# Designing a minibinder against an integrin beta-1-B-like protein

The target is a cysteine-rich stretch of an integrin beta-1-B-like protein from Bilateria, and the binder is a 65-residue helical miniprotein.

Target sequence: MDKSTDICSNNGDCVCGTCECKKRENPEERYSGKYCECDNFNCDRSNNKLCGGHGRCECRVCYCDANYTGSACDCSLDTSTCLAKNKQICNGRGTCECGVCKCTDPKFQGATCEECPTCPGVCTEHK

Starting binder: GKPISEMSEEEAVKYLERLVKAKKPEEYLRAMKEFLRSGPVLYPIEQYLKQLYYNNFIKPMYESQ

This is the structural model for those sequences.
């Protein structure tokens, strides 16, 4: 059988009318489906981990563990990681998105926007 | 039609349900990923769309052997 066509989604060879899917170097990675159209390794990644390390890749879709969402399962639904020591979300200086504080003023930093290295003594706001 | 990234969640769900009826799994996958990547989606809707894909296009592959 000539391999010059796009048959079997370019992921396999047509042998006697049946697709034989390619083998991957990593034996846990596989193509599947009648036309080798599915795989379990071309899902979205976060932090260089398939499905963020919080899900399972099946036919190019991440199926997330409990309390995770997003196409790469990188959005935690738990907001406790955004609670500062003062019991305010992100020290009142940001919003909690996917378990991570997004500080609204760039002079604040840290996991709950608790640090301001450039904040000297008295600050006066004038608009 | 209009891109799925411009659809409401209700419109996107109905569009994807039509792709299931039309038996278009590649088109479903592409469109669902585009929708989920384009902005926040309510968790129950995301789970429904992923389960719909699994039940209609993945699960039968295992049962057809």
């Amino acid at each position: 059988m000539d391999k010059s066509t796009d048959i079997c989604s370019n992921n396999g060879d047509c042998v006697c009318g049946t697709c034989e899917c390619k083998k991957r170097e990593n034996p846990e990675e596989r193509y599947s489906g009648k036309y080798c159209e599915c795989d379990n390794f071309n899902c979205d990644r976060s932090n260089n981990k398939l499905c963020g390390g919080h899900g399972r890749c099946e036919c190019r879709v991440c199926y997330c563990d409990a309390n995770y969402t997003g196409s790469a399962c990188d959005c935690s639904l738990d907001t406790s990681t955004c609670l500062a020591k003062n019991k305010q979300i992100c020290n009142g200086r940001g919003t909690c998105e996917c378990g991570v504080c997004k500080c609204t003023d760039p002079k604040f930093q840290g996991a709950t926007c608790e640090e301001c290295p450039t904040c000297p003594g008295v600050c006066t706001e004038h608009k | 039609g209009k891109p799925i990234s411009e659809m409401s969640e209700e419109e996107a769900v109905k569009y994807l349900e039509r792709l299931v009826k039309a038996k278009k799994p590649e088109e479903y996958l592409r469109a669902m990923k585009e929708f989920l990547r384009s902005g926040p989606v309510l968790y129950p809707i995301e789970q429904y769309l992923k389960q719909l894909y699994y039940n209609n296009f993945i699960k039968p592959m295992y049962e057809s052997q």

The target's site combines strand residues, including Glu58 and Val61 through Cys64, with loop residues such as Glu37, Asp44, Cys59, Arg60, Thr69, Gly70 and Leu77. The binder meets it with helices 2 and 3.

All structures and outcomes here are computed, not measured. Each mutant is built on the current lead, initially the starting binder, and compared with it. Mutations always refer to the binder.

## Mutant 1: lysine 50 to arginine

This mutant ranks lower. Lys50, in helix 3, rests against the target's Val61 and Tyr63 and hydrogen bonds to the backbone of Cys62 and Gly70. Arginine keeps the charge but yields no reliable binding mode, so its broader tip may not fit there.

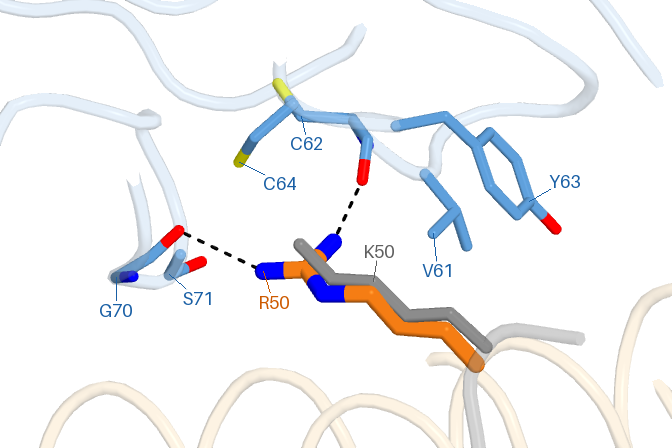
Lysine 50 to arginine near the target's Val61, Cys62, Tyr63 and Gly70, with the old side chain gray, the new one orange and target residues blue. Throughout, dashed lines are the polar contacts of just the one model drawn; the text follows the consensus of the predictions, so the two can differ.

## Mutant 2: lysine 50 to arginine, tyrosine 54 to phenylalanine

Predicted affinity decreases. Tyr54, a turn beyond Lys50, normally leans on the target's Tyr63, but again the binder cannot be placed with confidence. Arginine alone already has that effect, so we learn little about Tyr54's hydroxyl.

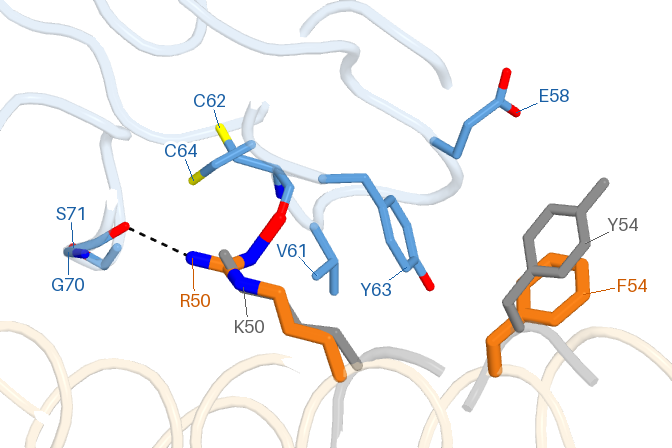
Lysine 50 to arginine and tyrosine 54 to phenylalanine, by the target's Val61, Tyr63 and Gly70.

## Mutant 3: leucine 29 to glutamine, isoleucine 58 to phenylalanine

The pair is computed to be unfavorable. Leu29 in helix 2 touches the target's Arg60, while Ile58 in helix 3 sits against its Glu58, Cys59 and Tyr63. The mutant's placement is uncertain, and either added polarity or added bulk could be responsible.

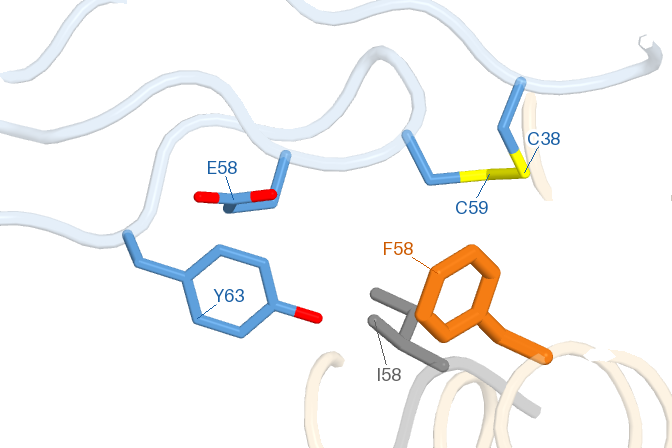
Isoleucine 58 to phenylalanine beside the target's Glu58, Cys59 and Tyr63.

## Mutant 4: glutamate 46 to leucine

Leucine ranks lower. Glu46, in helix 3, hydrogen bonds to the target's Thr69 and the backbone of Gly70. A hydrocarbon side chain can do neither, which may be why no dependable complex emerges.

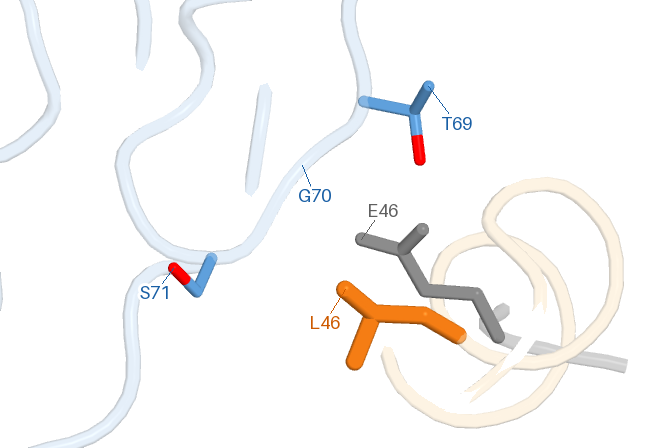
Glutamate 46 to leucine next to the target's Thr69 and Gly70.

## Mutant 5: proline 25 to phenylalanine

Predicted affinity increases sharply, and this becomes the current lead. Pro25, in helix 2, has no lasting target contact, whereas phenylalanine reaches the target's Glu37 and Cys59. The ring probably helps by burying more surface. Other contacts shift too: Tyr53 gains a hydrogen bond to the target's Cys59 backbone, while Glu46 and Lys50 each lose one.

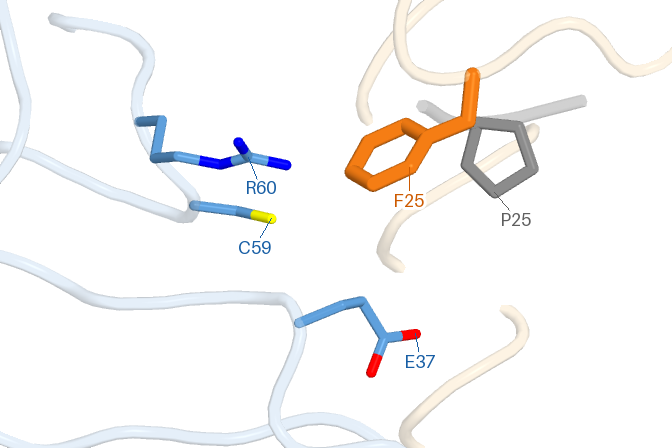
Proline 25 to phenylalanine beside the target's Glu37, Cys59 and Arg60.

## Mutant 6: glutamate 46 to asparagine

The ranking is about the same, so the lead stays. Glutamate's hydrogen bond to the target's Gly70 backbone gives way to one from asparagine to Thr69, and Lys50 picks up Gly70. This suggests that a polar group can serve here without a charge.

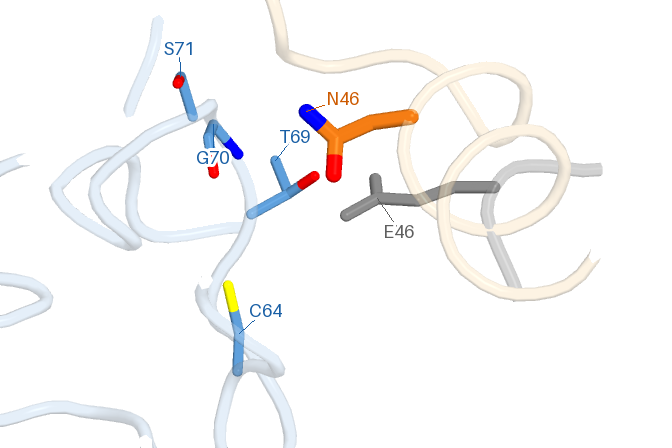
Glutamate 46 to asparagine near the target's Thr69 and Gly70.

## Mutant 7: phenylalanine 25 to proline, glycine 39 to arginine

This combination ranks lower. Restoring proline removes the ring's contact with the target's Glu37 and Cys59, while loop position 39 makes no consistent contact as either residue. Given mutant 5, the missing ring is the likelier cause, though arginine's effect is not isolated.

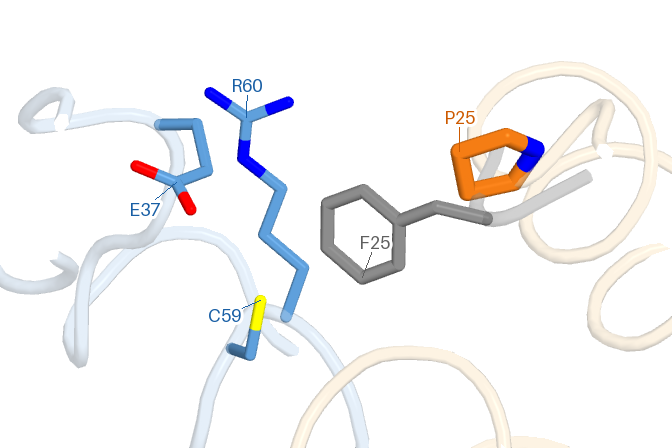
Phenylalanine 25 to proline by the target's Glu37 and Cys59.

## Mutant 8: methionine 61 to phenylalanine

Predicted affinity is essentially unchanged, and methionine is retained. Met61, late in helix 3, lies against the target's Glu37 and Cys38; phenylalanine meets its Gly33 and Lys34 instead. One patch seems to be traded for another of similar value.

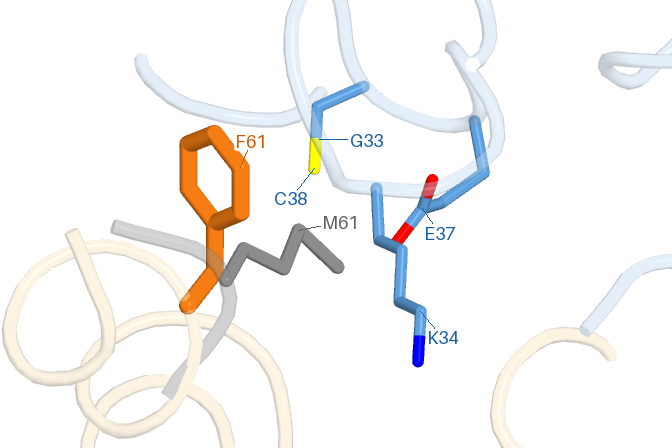
Methionine 61 to phenylalanine with the target's Gly33, Lys34, Glu37 and Cys38.

## Mutant 9: glutamate 26 to aspartate, glutamate 46 to alanine

Together these are computed to be unfavorable. In helix 2, the shorter Asp26 loses glutamate's salt bridge to the target's Arg60. Ala46 only grazes the target's Thr69 and gives up the hydrogen bond to Gly70. Either loss could contribute.

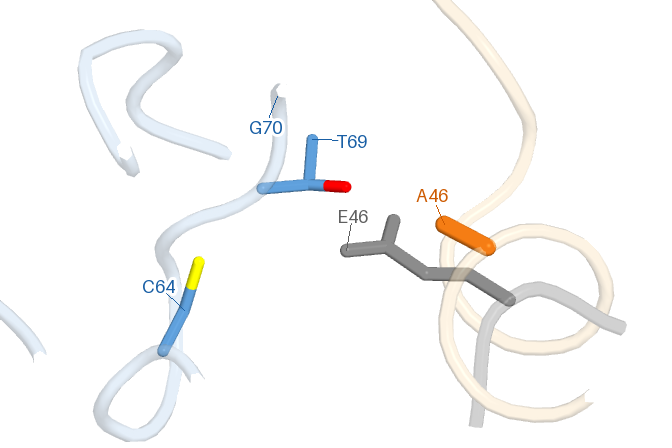
Glutamate 46 to alanine near the target's Thr69 and Gly70.

## Mutant 10: leucine 29 to arginine

Arginine ranks higher and is carried forward. Leucine touches only the target's Arg60, while arginine lies along both Arg60 and Val61. This brings two positive charges together, and Glu26 loses its salt bridge, but the long side chain's extra packing apparently outweighs both.

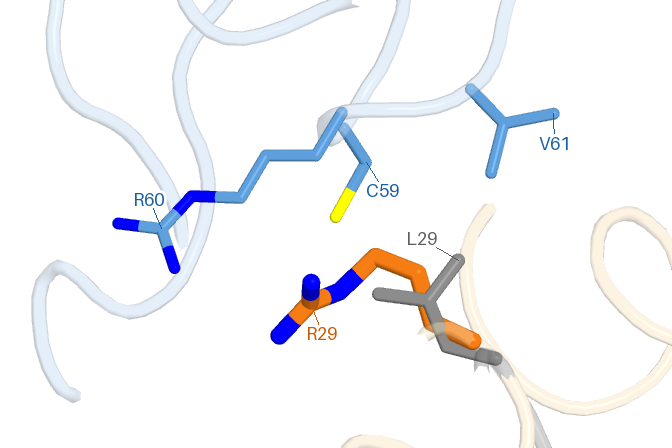
Leucine 29 to arginine alongside the target's Arg60 and Val61.

## Mutant 11: tyrosine 53 to phenylalanine

Predicted affinity increases, giving a new lead. The helix 3 ring stays against the target's Cys59 and Val61 but loses its hydrogen bond to the Cys59 backbone. Arg29 now bonds to that backbone and to Glu37's, so removing the hydroxyl may make room for a better partner.

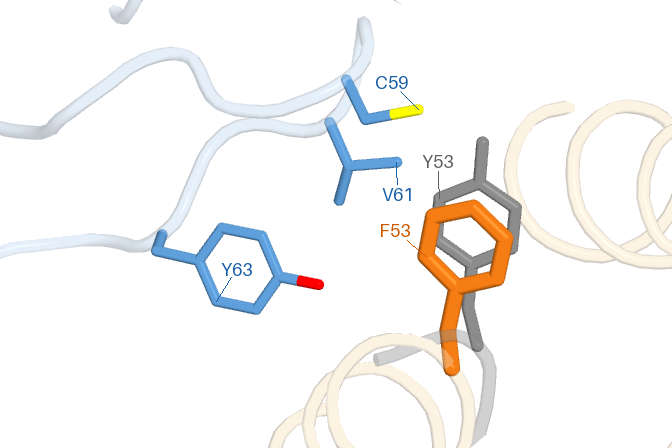
Tyrosine 53 to phenylalanine by the target's Cys59, Val61 and Tyr63.

## Mutant 12: proline 40 to tyrosine

The mutation is computed to be unfavorable. Neither residue at this loop position stays in touch with the target, and the only loss is Met61's contact with the target's Glu37. The contacts explain little; proline may help shape the loop.

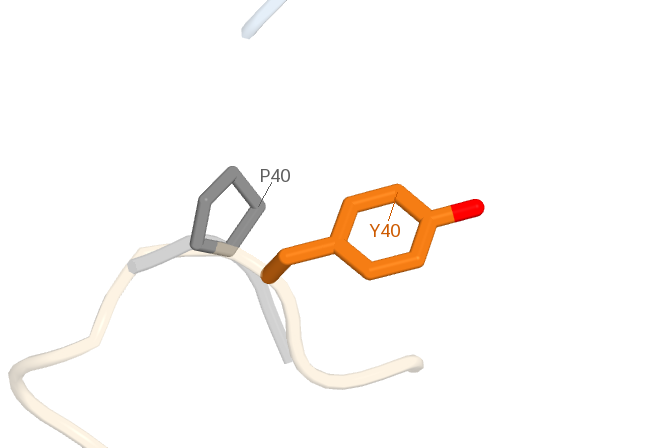
Proline 40 to tyrosine, with no target residue close enough to be drawn.

## Mutant 13: tyrosine 62 to glutamate

This mutant ranks level with the lead and is not adopted. Tyr62, at the end of helix 3, hydrogen bonds to the target's Glu58, whereas glutamate puts a like charge beside it. The lack of a clear penalty suggests that this contact contributes little.

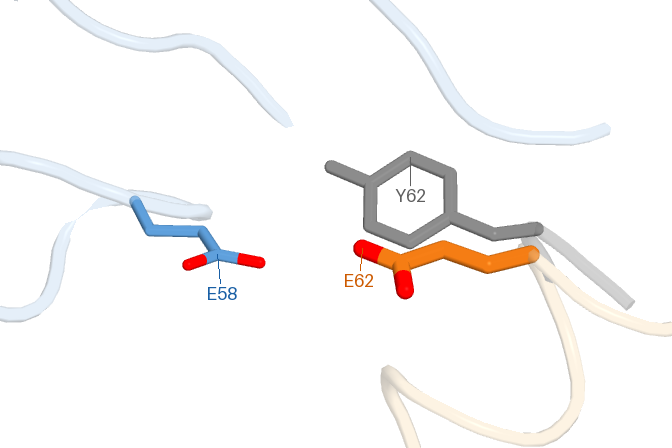
Tyrosine 62 to glutamate near the target's Glu58.

## Mutant 14: glutamate 26 to methionine

Predicted affinity holds steady, so glutamate stays. By now Glu26 only brushes the target's Asp2, Ser4 and Glu37. Methionine settles against Asp2 and Glu37, and its backbone hydrogen bonds to Asp2, but more contact brings no evident gain.

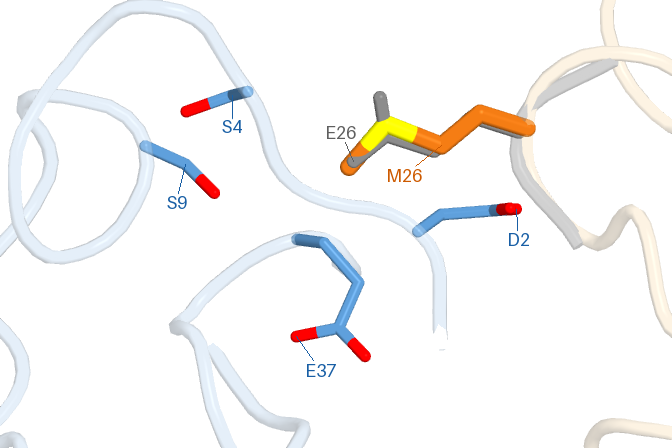
Glutamate 26 to methionine with the target's Asp2, Ser4 and Glu37.

## Mutant 15: arginine 30 to glutamate, lysine 33 to glutamate

The double charge reversal in helix 2 ranks lower. Position 30 loses its faint contact with the target's Met1 and Asp2. Lys33's hydrogen bond to the target's Arg60 backbone disappears, and Glu33 sits near Asp44. Repulsion from these acidic residues is plausible, though the two mutations cannot be separated.

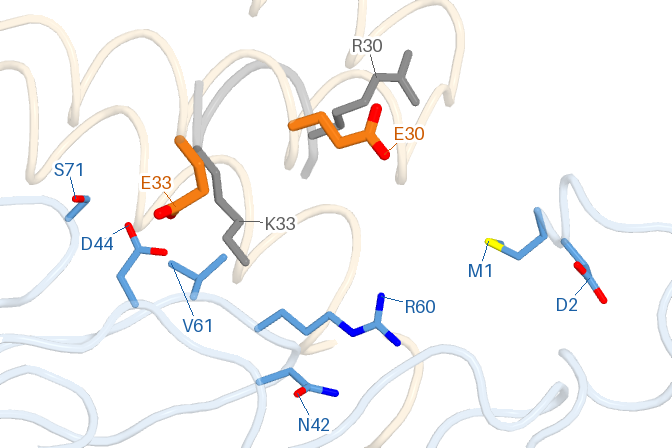
Arginine 30 to glutamate and lysine 33 to glutamate, near the target's Asp2, Asp44 and Arg60.

## Mutant 16: tyrosine 43 to alanine, glutamate 46 to aspartate

This pair is computed to be favorable and becomes the current lead. Ala43, in helix 3, keeps tyrosine's contact with the target's Leu77 but leaves Thr69. Asp46 preserves glutamate's hydrogen bonds to Thr69 and Gly70, and Lys50 regains its own bond to Gly70. Smaller side chains may let the helix seat better, but neither mutation is tested alone.

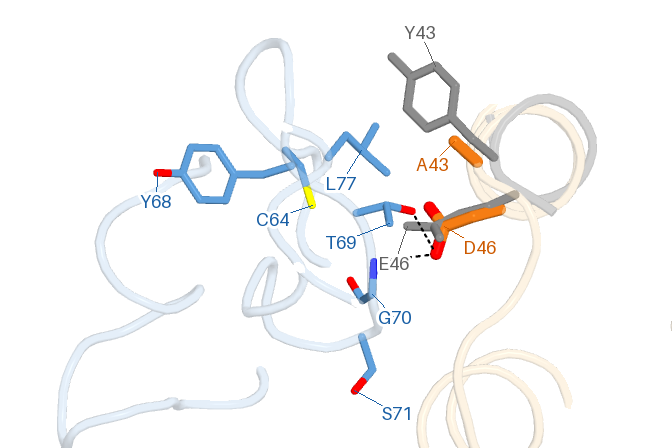
Tyrosine 43 to alanine and glutamate 46 to aspartate, by the target's Thr69, Gly70 and Leu77.

## Mutant 17: isoleucine 58 to valine

The ranking hardly moves, and isoleucine remains. Valine, one carbon smaller, still touches the target's Cys59 but no longer reaches its Glu58, a contact that appears dispensable.

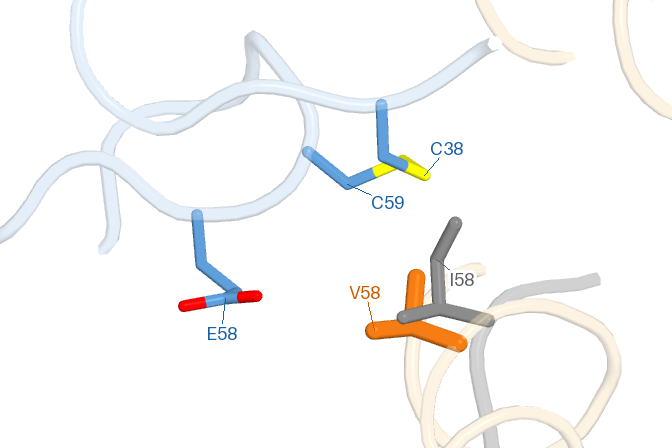
Isoleucine 58 to valine beside the target's Cys38, Glu58 and Cys59.

## What this target wants

Mutant 16 is the best design overall, ranking far above the start with a confidently predicted interface. It carries Phe25, Arg29, Ala43, Asp46 and Phe53.

Final binder: GKPISEMSEEEAVKYLERLVKAKKFEEYRRAMKEFLRSGPVLAPIDQYLKQLFYNNFIKPMYESQ

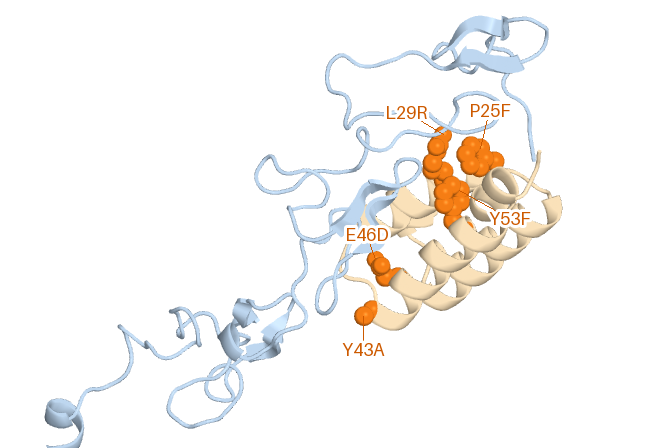
The final complex, with the target pale blue, the binder pale orange and side chains that differ from the start as orange spheres.

The predictions favor covering the target's Glu37, Cys59 and Val61 with aromatic rings at binder positions 25 and 53, with phenylalanine preferred to tyrosine at 53. Arginine at 29 adds packing and backbone hydrogen bonds to the same patch.

Along the target's Cys62, Tyr63, Thr69 and Gly70, they favor lysine at binder position 50 and a hydrogen-bonding side chain at 46, best as aspartate paired with alanine at 43. Binder positions 26, 58, 61 and 62 each tolerate a substitution without gaining from it.

The changes predicted to be unfavorable, and so worth avoiding, are arginine at 50, leucine at 46, tyrosine in place of Pro40, and glutamates at 30 and 33 together.